Scientist: The surface this antibody Fv covers is a mostly helical patch, rich in arginines, on a Streptomyces DUF2267 domain-containing protein.

The target sequence is: MTYGTFLSEVRDRGNYPDRGEAVRVSEAVMTLLGARLQPASARHLASQLPERMAGTVTHDGRGATTWSEGEFVERVRQATGAENTGVARRHAEAVCQTICDQVSGGERNKLLSQLPSGYAPLFGHPELH

The starting Fv is: VH: QVQLQESGPGLVKPSETLSLTCTVSGFSPDDDIFHWVRQAPGKGLEWLGVIDDDGEKSYNTPFTSRLTISVDTSKNQFSLKLSSVTAADTAVYYCARDFFEYLDHWGQGTLVTVSS VL: EIVLTQSPDFQSVTPKEKVTITCRASQSSISILHWYQQKPDQSPKLLIKHVFFLLSGIPSRFSGSGSGTDFTLTINSLEAEDAATYYCQQLSNSRATFGQGTKLEIK

Modelled complex:
Amino acid sequence: MTYGTFLSEVRDRGNYPDRGEAVRVSEAVMTLLGARLQPASARHLASQLPERMAGTVTHDGRGATTWSEGEFVERVRQATGAENTGVARRHAEAVCQTICDQVSGGERNKLLSQLPSGYAPLFGHPELH
Amino acid sequence: QVQLQESGPGLVKPSETLSLTCTVSGFSPDDDIFHWVRQAPGKGLEWLGVIDDDGEKSYNTPFTSRLTISVDTSKNQFSLKLSSVTAADTAVYYCARDFFEYLDHWGQGTLVTVSS
Amino acid sequence: EIVLTQSPDFQSVTPKEKVTITCRASQSSISILHWYQQKPDQSPKLLIKHVFFLLSGIPSRFSGSGSGTDFTLTINSLEAEDAATYYCQQLSNSRATFGQGTKLEIK
Repeated sequence: MTYGTFLSEVRDRGNYPDRGEAVRVSEAVMTLLGARLQPASARHLASQLPERMAGTVTHDGRGATTWSEGEFVERVRQATGAENTGVARRHAEAVCQTICDQVSGGERNKLLSQLPSGYAPLFGHPELH
Repeated sequence: QVQLQESGPGLVKPSETLSLTCTVSGFSPDDDIFHWVRQAPGKGLEWLGVIDDDGEKSYNTPFTSRLTISVDTSKNQFSLKLSSVTAADTAVYYCARDFFEYLDHWGQGTLVTVSS
Repeated sequence: EIVLTQSPDFQSVTPKEKVTITCRASQSSISILHWYQQKPDQSPKLLIKHVFFLLSGIPSRFSGSGSGTDFTLTINSLEAEDAATYYCQQLSNSRATFGQGTKLEIK
């Protein structure tokens, strides 16, 4: 998947009216997701993403954060300027689900196994009723 | 690694056209977007305009009649032309790379003086 | 059009002091604010992206915060090398806007 195709998919999933919002949302969510992962895991994820996106996910080794899903969504709200956490959650979903379309099934499983279970809905994992 | 270098004349006469070139190492026409920003001596940063990866241009409103930004992908160069210059156009001119709508790499800047 | 207004315009500071710089956006819908540092005779350098996220190699004494229209850059214990001009910036609708700058000088 190319950078442009990645952004087009994010734009479609988030129903964004312009490319600029998809760009901002993608960079913000991927920056925060990378910071939530151990550095080695972030590098493995990055290896399956478009090159421009790979640099966003990998960062200096300040250590992985320990954000719960709720804290992660709040950080997305701050970084994107979303009106509320509901909007921020939709931003996170648009990007995380696009990542799932890009990466292998093995990488997706590794990613989800490293995150608290509350993150699964962000990646399109069905909830049980 | 992306590197940016501005070049052009140091001195331009009033009413003439200022022409600058930004040479880019690591240029990717599909992925990279570049801006022009200037700074008059002792003043703040002033955004001039951008050309995106589709070739779409956006100019700061005061400059729309005088400013032209272009790209030559075969030479990895971005260019700026500012017509009808006055002393108010004396500034250091920067090119900068847009990475997800923030400017993560800047050239060293080139001073252009508008004087008789 | 969005206008970014910084405060103060300049400040004379002593090493080890806590320094706070503010940036106010003219519209409450502004979402993405970045901070740049420019030392004398140098190009601007991206310091903080997305309100609070420090770039690689930026000392932890720098921090960013804010939301809505009000944003803050904090230097918790100033070092002499932090004497510079600081700019806030946003980019939306294919337009970039910078604050007027805040110059910090060492006493």

Colleague: Every structure and outcome here is computed rather than measured, with effects judged by comparing predicted interfaces. Numbering is sequential along each chain. Binder residues are marked heavy or light, and all others belong to the target.

Scientist: What happens with heavy Asp32Thr and light Leu54Asp?

Colleague: Predicted binding is greatly reduced, so the parent sequence stays. In it, heavy Asp32 grazes Arg52 and light Leu54 rests against Arg62. The variant has no reliable placement, and neither replacement can be blamed alone.

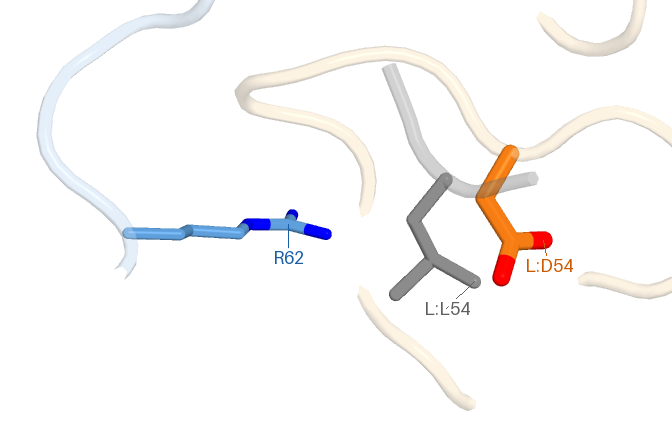
Light Leu54Asp beside target Arg62, with the old side chain gray, the new one orange and target residues blue. In every panel, a dashed line is a polar contact in that particular model; the discussion ignores those that don't recur across predictions.

Scientist: And light Ile32Ser, in CDR-L1?

Colleague: Predicted binding is improved, and this becomes the parent sequence. The isoleucine lies against Arg24, whereas serine hydrogen-bonds to the Ala79 backbone. Light His50 gains a bond to that backbone too, and heavy Asp32 forms a salt bridge with Arg52, though light Leu54 loses its Arg62 contact. A small polar side chain seems to suit this accessible backbone.

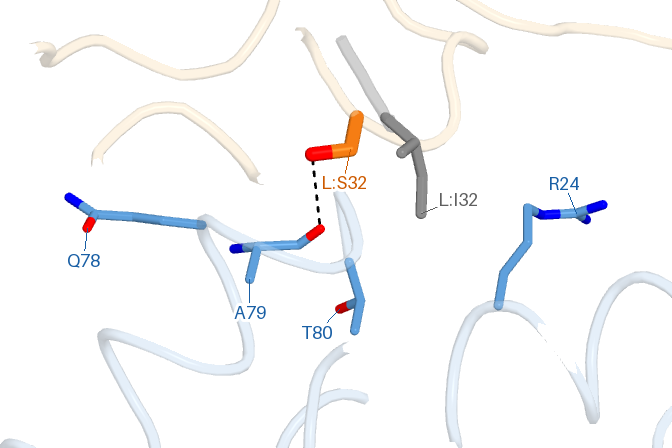
Light Ile32Ser with target Arg24, Gln78, Ala79 and Thr80.

Scientist: What about heavy Pro29Asp with light Ser31Arg?

Colleague: The pair is predicted to improve binding, and both carry forward. Heavy Asp29 just reaches Arg52, where proline has no steady contact. Light Arg31 keeps the backbone hydrogen bond to Gly81 and adds a salt bridge to Glu21, though it lies against the similarly charged Arg24. Heavy Asp31 also gains a salt bridge to Arg19. Charge pairing may explain the gain, but neither replacement is isolated.

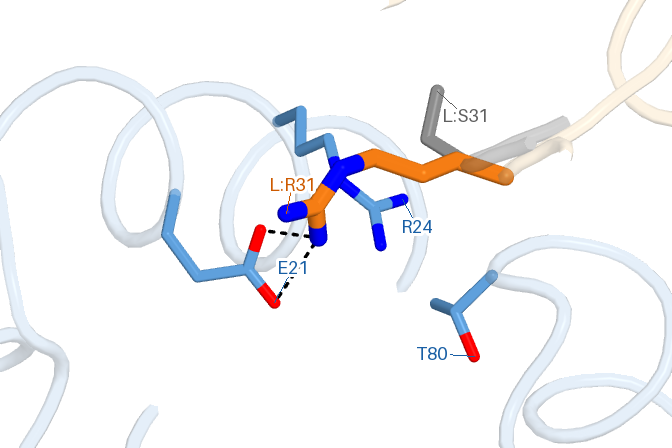
Light Ser31Arg with target Glu21, Arg24 and Thr80.

Scientist: Suppose heavy Glu101Gly comes with light Arg31Ser.

Colleague: Predicted binding is improved, giving a new parent sequence. Heavy position 101 gives up its contact with Arg24. The restored light Ser31 loses the Glu21 salt bridge but keeps the Gly81 bond. Removing a positive charge beside Arg24 may help, though the glycine could also be responsible.

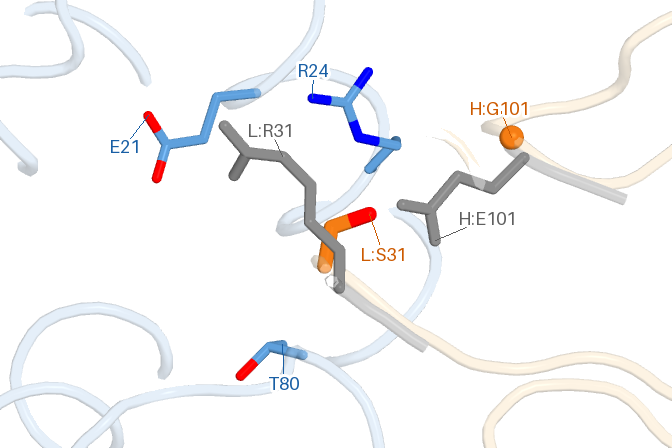
Light Arg31Ser and heavy Glu101Gly with target Glu21, Arg24 and Thr80.

Scientist: How do heavy Asp98Glu and light Leu55Asn fare?

Colleague: They are predicted to impair binding severely, and are dropped. No dependable complex emerges. Heavy Asp98 has no steady target contact and light Leu55 only brushes Arg62, so the contacts don't explain the loss.

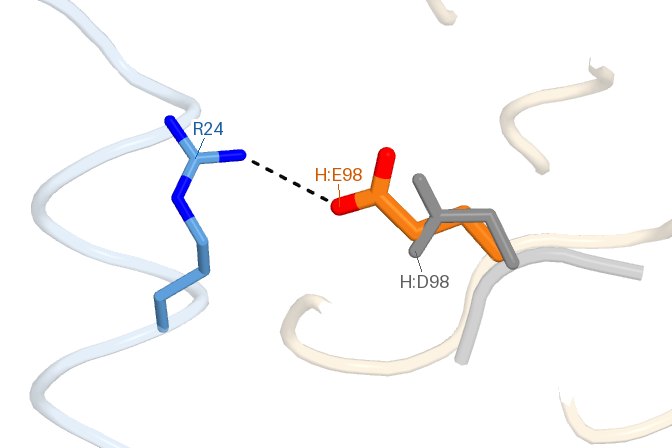
Heavy Asp98Glu with target Arg24.

Scientist: And heavy Asp31Glu with light Phe52Asn?

Colleague: Predicted binding is sharply reduced, and the parent sequence stays. Heavy Asp31 pairs with Arg19, touches Tyr3 and bonds through its backbone to Arg52. Light Phe52 nestles among Leu32, Arg75 and Gln78. The variant's placement is uncertain, but a longer acid or a missing ring could disturb either cluster.

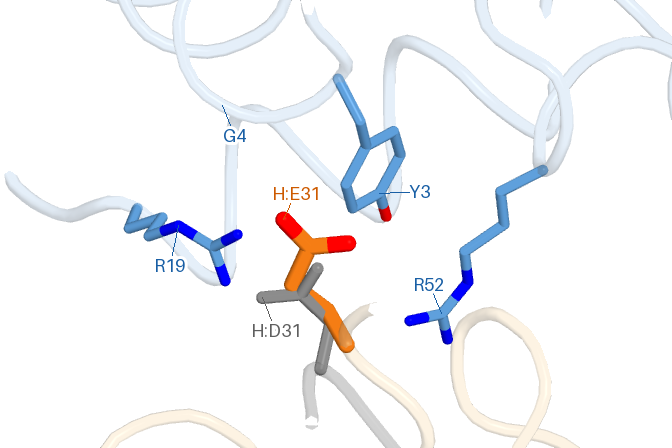
Heavy Asp31Glu with target Tyr3, Gly4, Arg19 and Arg52.

Scientist: What if light Phe52Asn accompanies heavy Tyr102Ser?

Colleague: That variant is predicted to impair binding greatly, and is set aside. Heavy Tyr102, in CDR-H3, lies against Glu27 and hydrogen-bonds to it, a reach serine probably lacks. Two rings disappear together, and no trustworthy arrangement remains to examine.

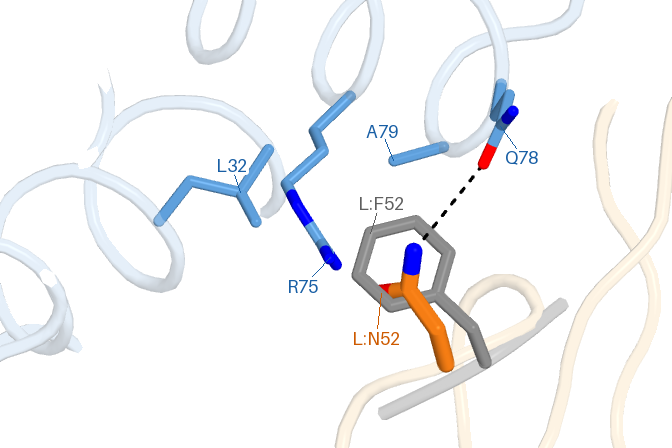
Light Phe52Asn with target Leu32, Arg75, Gln78 and Ala79.

Scientist: What does heavy Tyr102Glu do alone?

Colleague: Predicted binding is greatly reduced, so tyrosine stays. A hydrogen-bond partner for Glu27 becomes a nearby negative charge, which probably repels it. Heavy Asp31 also loses its Arg19 salt bridge and its packing against Arg52, while light Ser31 trades its Gly81 bond for one to Arg24.

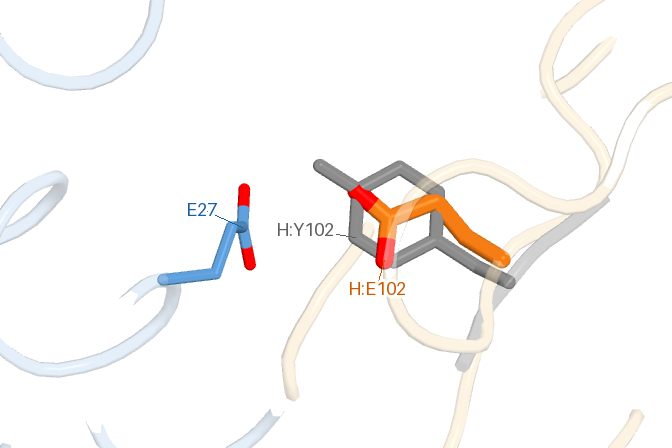
Heavy Tyr102Glu with target Glu27.

Scientist: How about light Ser31His and light Val51His?

Colleague: Together they are predicted to impair binding strongly, and neither is kept. The histidines touch Arg24 and Gln78 respectively, but the Gly81 bond disappears. Light His50 loses its Ala28 contact and Ala79 bond, and light Phe52 loses Gln78. The added bulk may displace these neighbours.

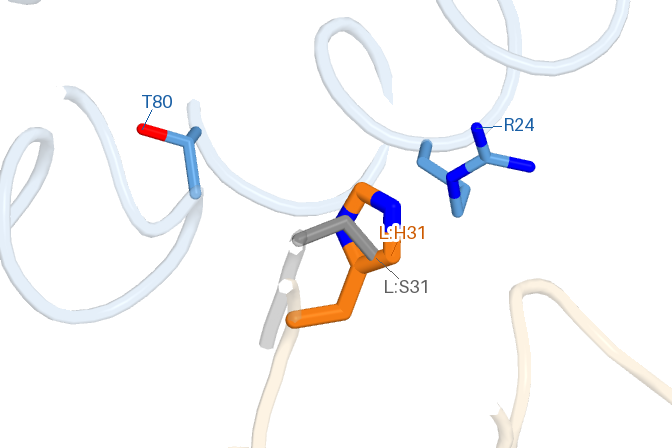
Light Ser31His with target Arg24 and Thr80.

Scientist: And heavy Phe99Tyr with light Phe52Tyr?

Colleague: Predicted binding is much reduced, so both phenylalanines remain. Heavy Tyr99 bonds to the Arg52 backbone and rests on Thr56, residues the phenylalanine only skims. Light Tyr52 bonds to the Arg75 backbone and keeps Leu32 but loses Gln78. These contacts don't readily explain the result, though burying hydroxyls can cost more than their hydrogen bonds repay.

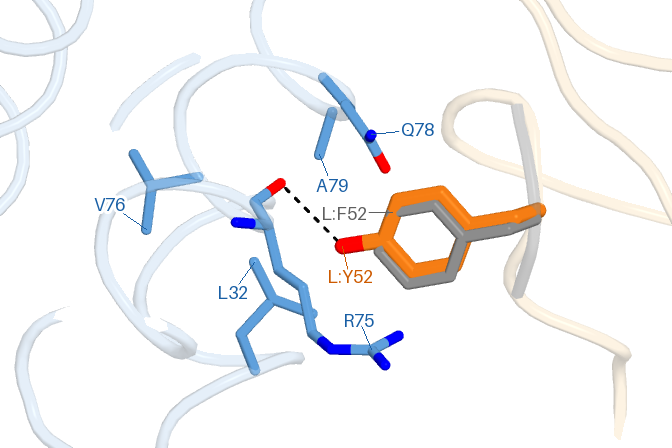
Light Phe52Tyr with target Leu32, Arg75, Val76, Gln78 and Ala79.

Scientist: Suppose light Phe52Tyr is paired with light His50Trp.

Colleague: Predicted binding is steeply reduced, leaving the parent sequence in place. Light His50 fits against Glu27, Ala28 and Ala79, hydrogen-bonding to Glu27 and the Ala79 backbone. Tryptophan may be too large, but the variant cannot be placed reliably, and the tyrosine may contribute.

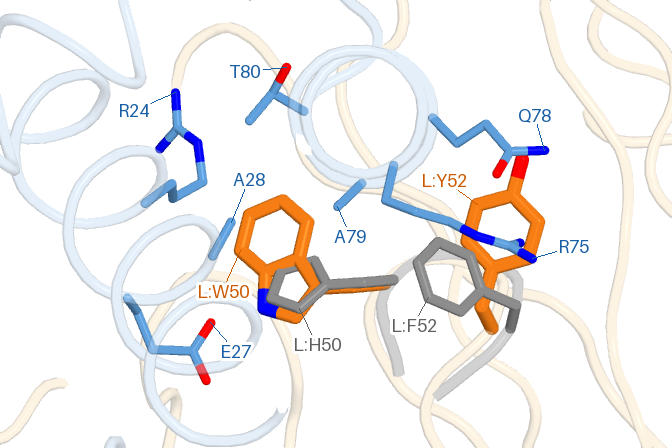
Light His50Trp and light Phe52Tyr laid onto the parent sequence's pose, with target Glu27, Ala28, Arg75, Gln78 and Ala79.

Scientist: What about light Phe53Gln and light Leu91Trp?

Colleague: They are predicted to impair binding greatly, and are discarded. Light Phe53 covers Thr31 and Ala35, while light Leu91, in CDR-L3, meets Arg24. Lost nonpolar contact and crowding are both plausible, although no convincing complex is available to distinguish them.

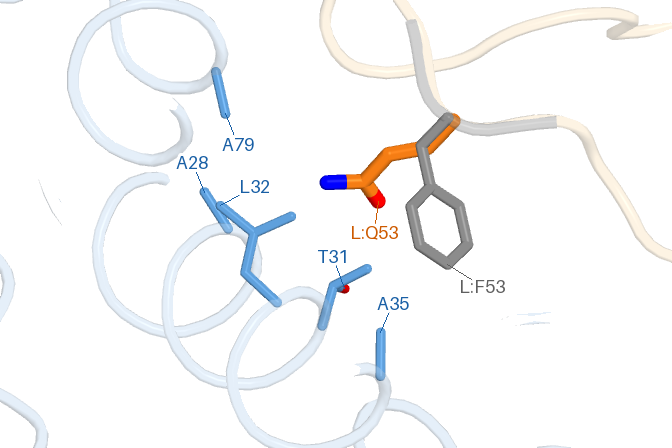
Light Phe53Gln laid onto the parent sequence's pose, with target Ala28, Thr31, Leu32, Ala35 and Ala79.

Scientist: And light Phe52Asn with light Leu91Ser?

Colleague: Predicted binding is greatly reduced, and the parent sequence holds. Small polar groups replace the hydrophobic ones facing Leu32 and Arg24, and the binder's position becomes uncertain. Every variant containing light Phe52Asn fares badly, which suggests the ring matters, but each includes another replacement.

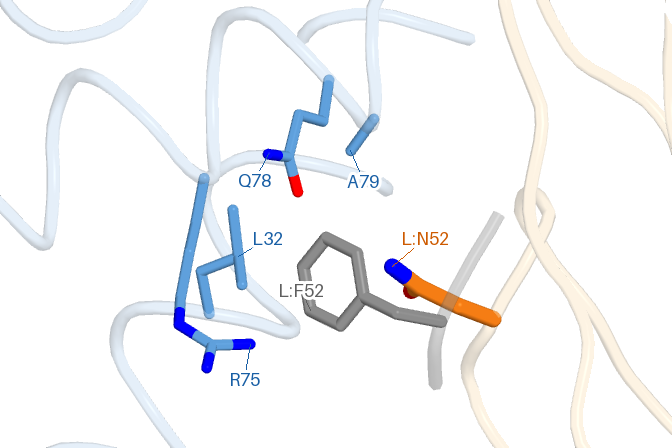
Light Phe52Asn among target Leu32, Arg75, Gln78 and Ala79.

Scientist: How do heavy Asp31Tyr and heavy Phe100Tyr compare with the parent sequence?

Colleague: Predicted binding is reduced, so neither carries forward. Heavy Tyr31 touches Arg19 but loses the salt bridge and the Tyr3 and Arg52 contacts. Heavy Asp53 loses its own bridge to Arg19. Heavy Tyr100 keeps Val23 and Glu27, loses Tyr3 and bonds to the Arg52 backbone. The lost charge pairing may outweigh that new bond.

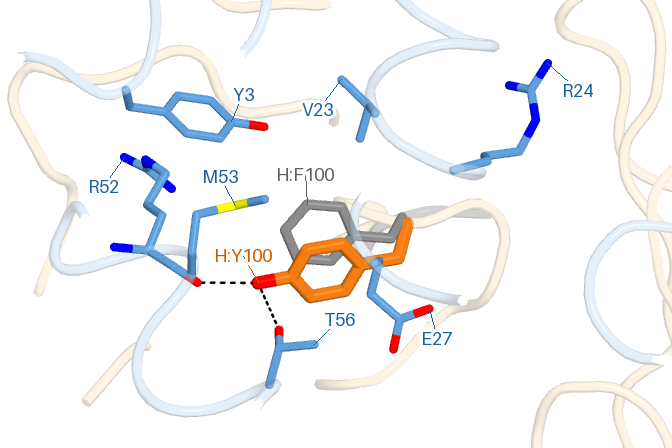
Heavy Phe100Tyr with target Tyr3, Val23, Glu27 and Arg52.

Scientist: What comes of heavy Tyr102Asn with light Phe53Thr?

Colleague: The pair is predicted to impair binding severely, so the parent sequence is retained. Asparagine may be too short to reproduce the hydrogen bond and packing of heavy Tyr102 against Glu27, and threonine probably covers less of Thr31 and Ala35 than light Phe53 does. The variant's contacts cannot be read reliably, and either replacement could be responsible.

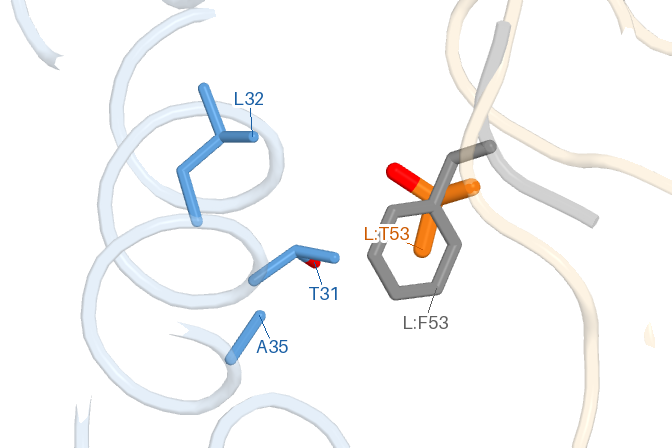
Light Phe53Thr with target Thr31, Leu32 and Ala35.

Scientist: And heavy Asp53Asn with heavy Phe100Leu?

Colleague: This variant is predicted to improve binding, and both replacements are kept. Heavy Asn53 gives up the Arg19 salt bridge, while heavy Leu100 retains the contacts with Tyr3, Val23 and Glu27. Heavy Phe99 now settles against Arg52 and bonds to it through its own backbone, and light Ser31 gains a hydrogen bond to Arg24. The smaller leucine may let CDR-H3 sit closer, though its effect isn't isolated.

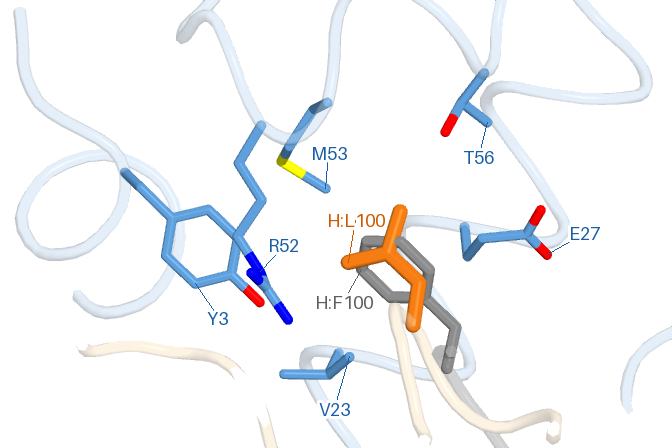
Heavy Phe100Leu with target Tyr3, Val23, Glu27 and Arg52.

Scientist: Which sequence ranks highest overall?

Colleague: That last variant, whose predicted binding is greatly improved over the start. It carries heavy Pro29Asp, Asp53Asn, Phe100Leu and Glu101Gly, plus light Ile32Ser.

Its sequence is: VH: QVQLQESGPGLVKPSETLSLTCTVSGFSDDDDIFHWVRQAPGKGLEWLGVIDNDGEKSYNTPFTSRLTISVDTSKNQFSLKLSSVTAADTAVYYCARDFLGYLDHWGQGTLVTVSS VL: EIVLTQSPDFQSVTPKEKVTITCRASQSSISSLHWYQQKPDQSPKLLIKHVFFLLSGIPSRFSGSGSGTDFTLTINSLEAEDAATYYCQQLSNSRATFGQGTKLEIK

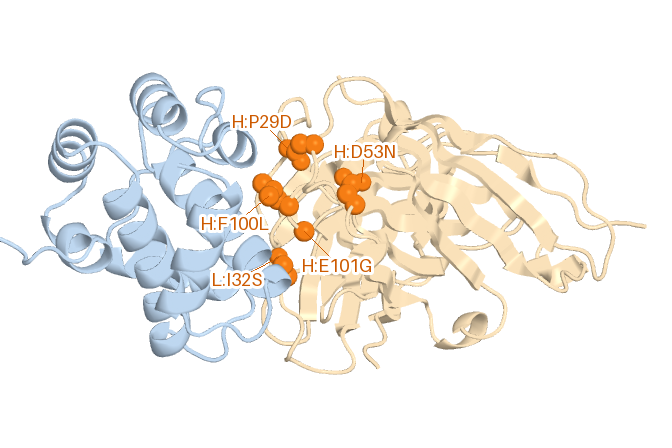
The whole final complex, with the target pale blue, the binder pale orange and side chains differing from the start as orange spheres.

Scientist: So what does this target want from a binder?

Colleague: The predictions favor an acidic CDR-H1, with heavy Asp29 and heavy Asp32 facing Arg52 and heavy Asp31 facing Arg19. Around Glu27, they favor hydrogen-bond donors and a positive charge, supplied by heavy Tyr102, light His50 and light Lys49.

Hydrophobic side chains cover the helices: heavy Leu100 at Tyr3 and Val23, heavy Phe99 at Arg52, light Phe52 at Leu32 and Arg75, light Phe53 at Thr31 and Ala35, and light Leu91 at Arg24. Small serines at light positions 31 and 32 suit the backbone around Ala79 and Gly81.

The clearest thing to avoid is an acid at heavy position 102, beside Glu27. Paired replacements also argue, less directly, against making the light CDR-L2 phenylalanines more polar or enlarging light positions 50 and 51. An extra hydrogen bond or salt bridge does not by itself ensure better predicted binding, so weigh each against the neighbouring contacts.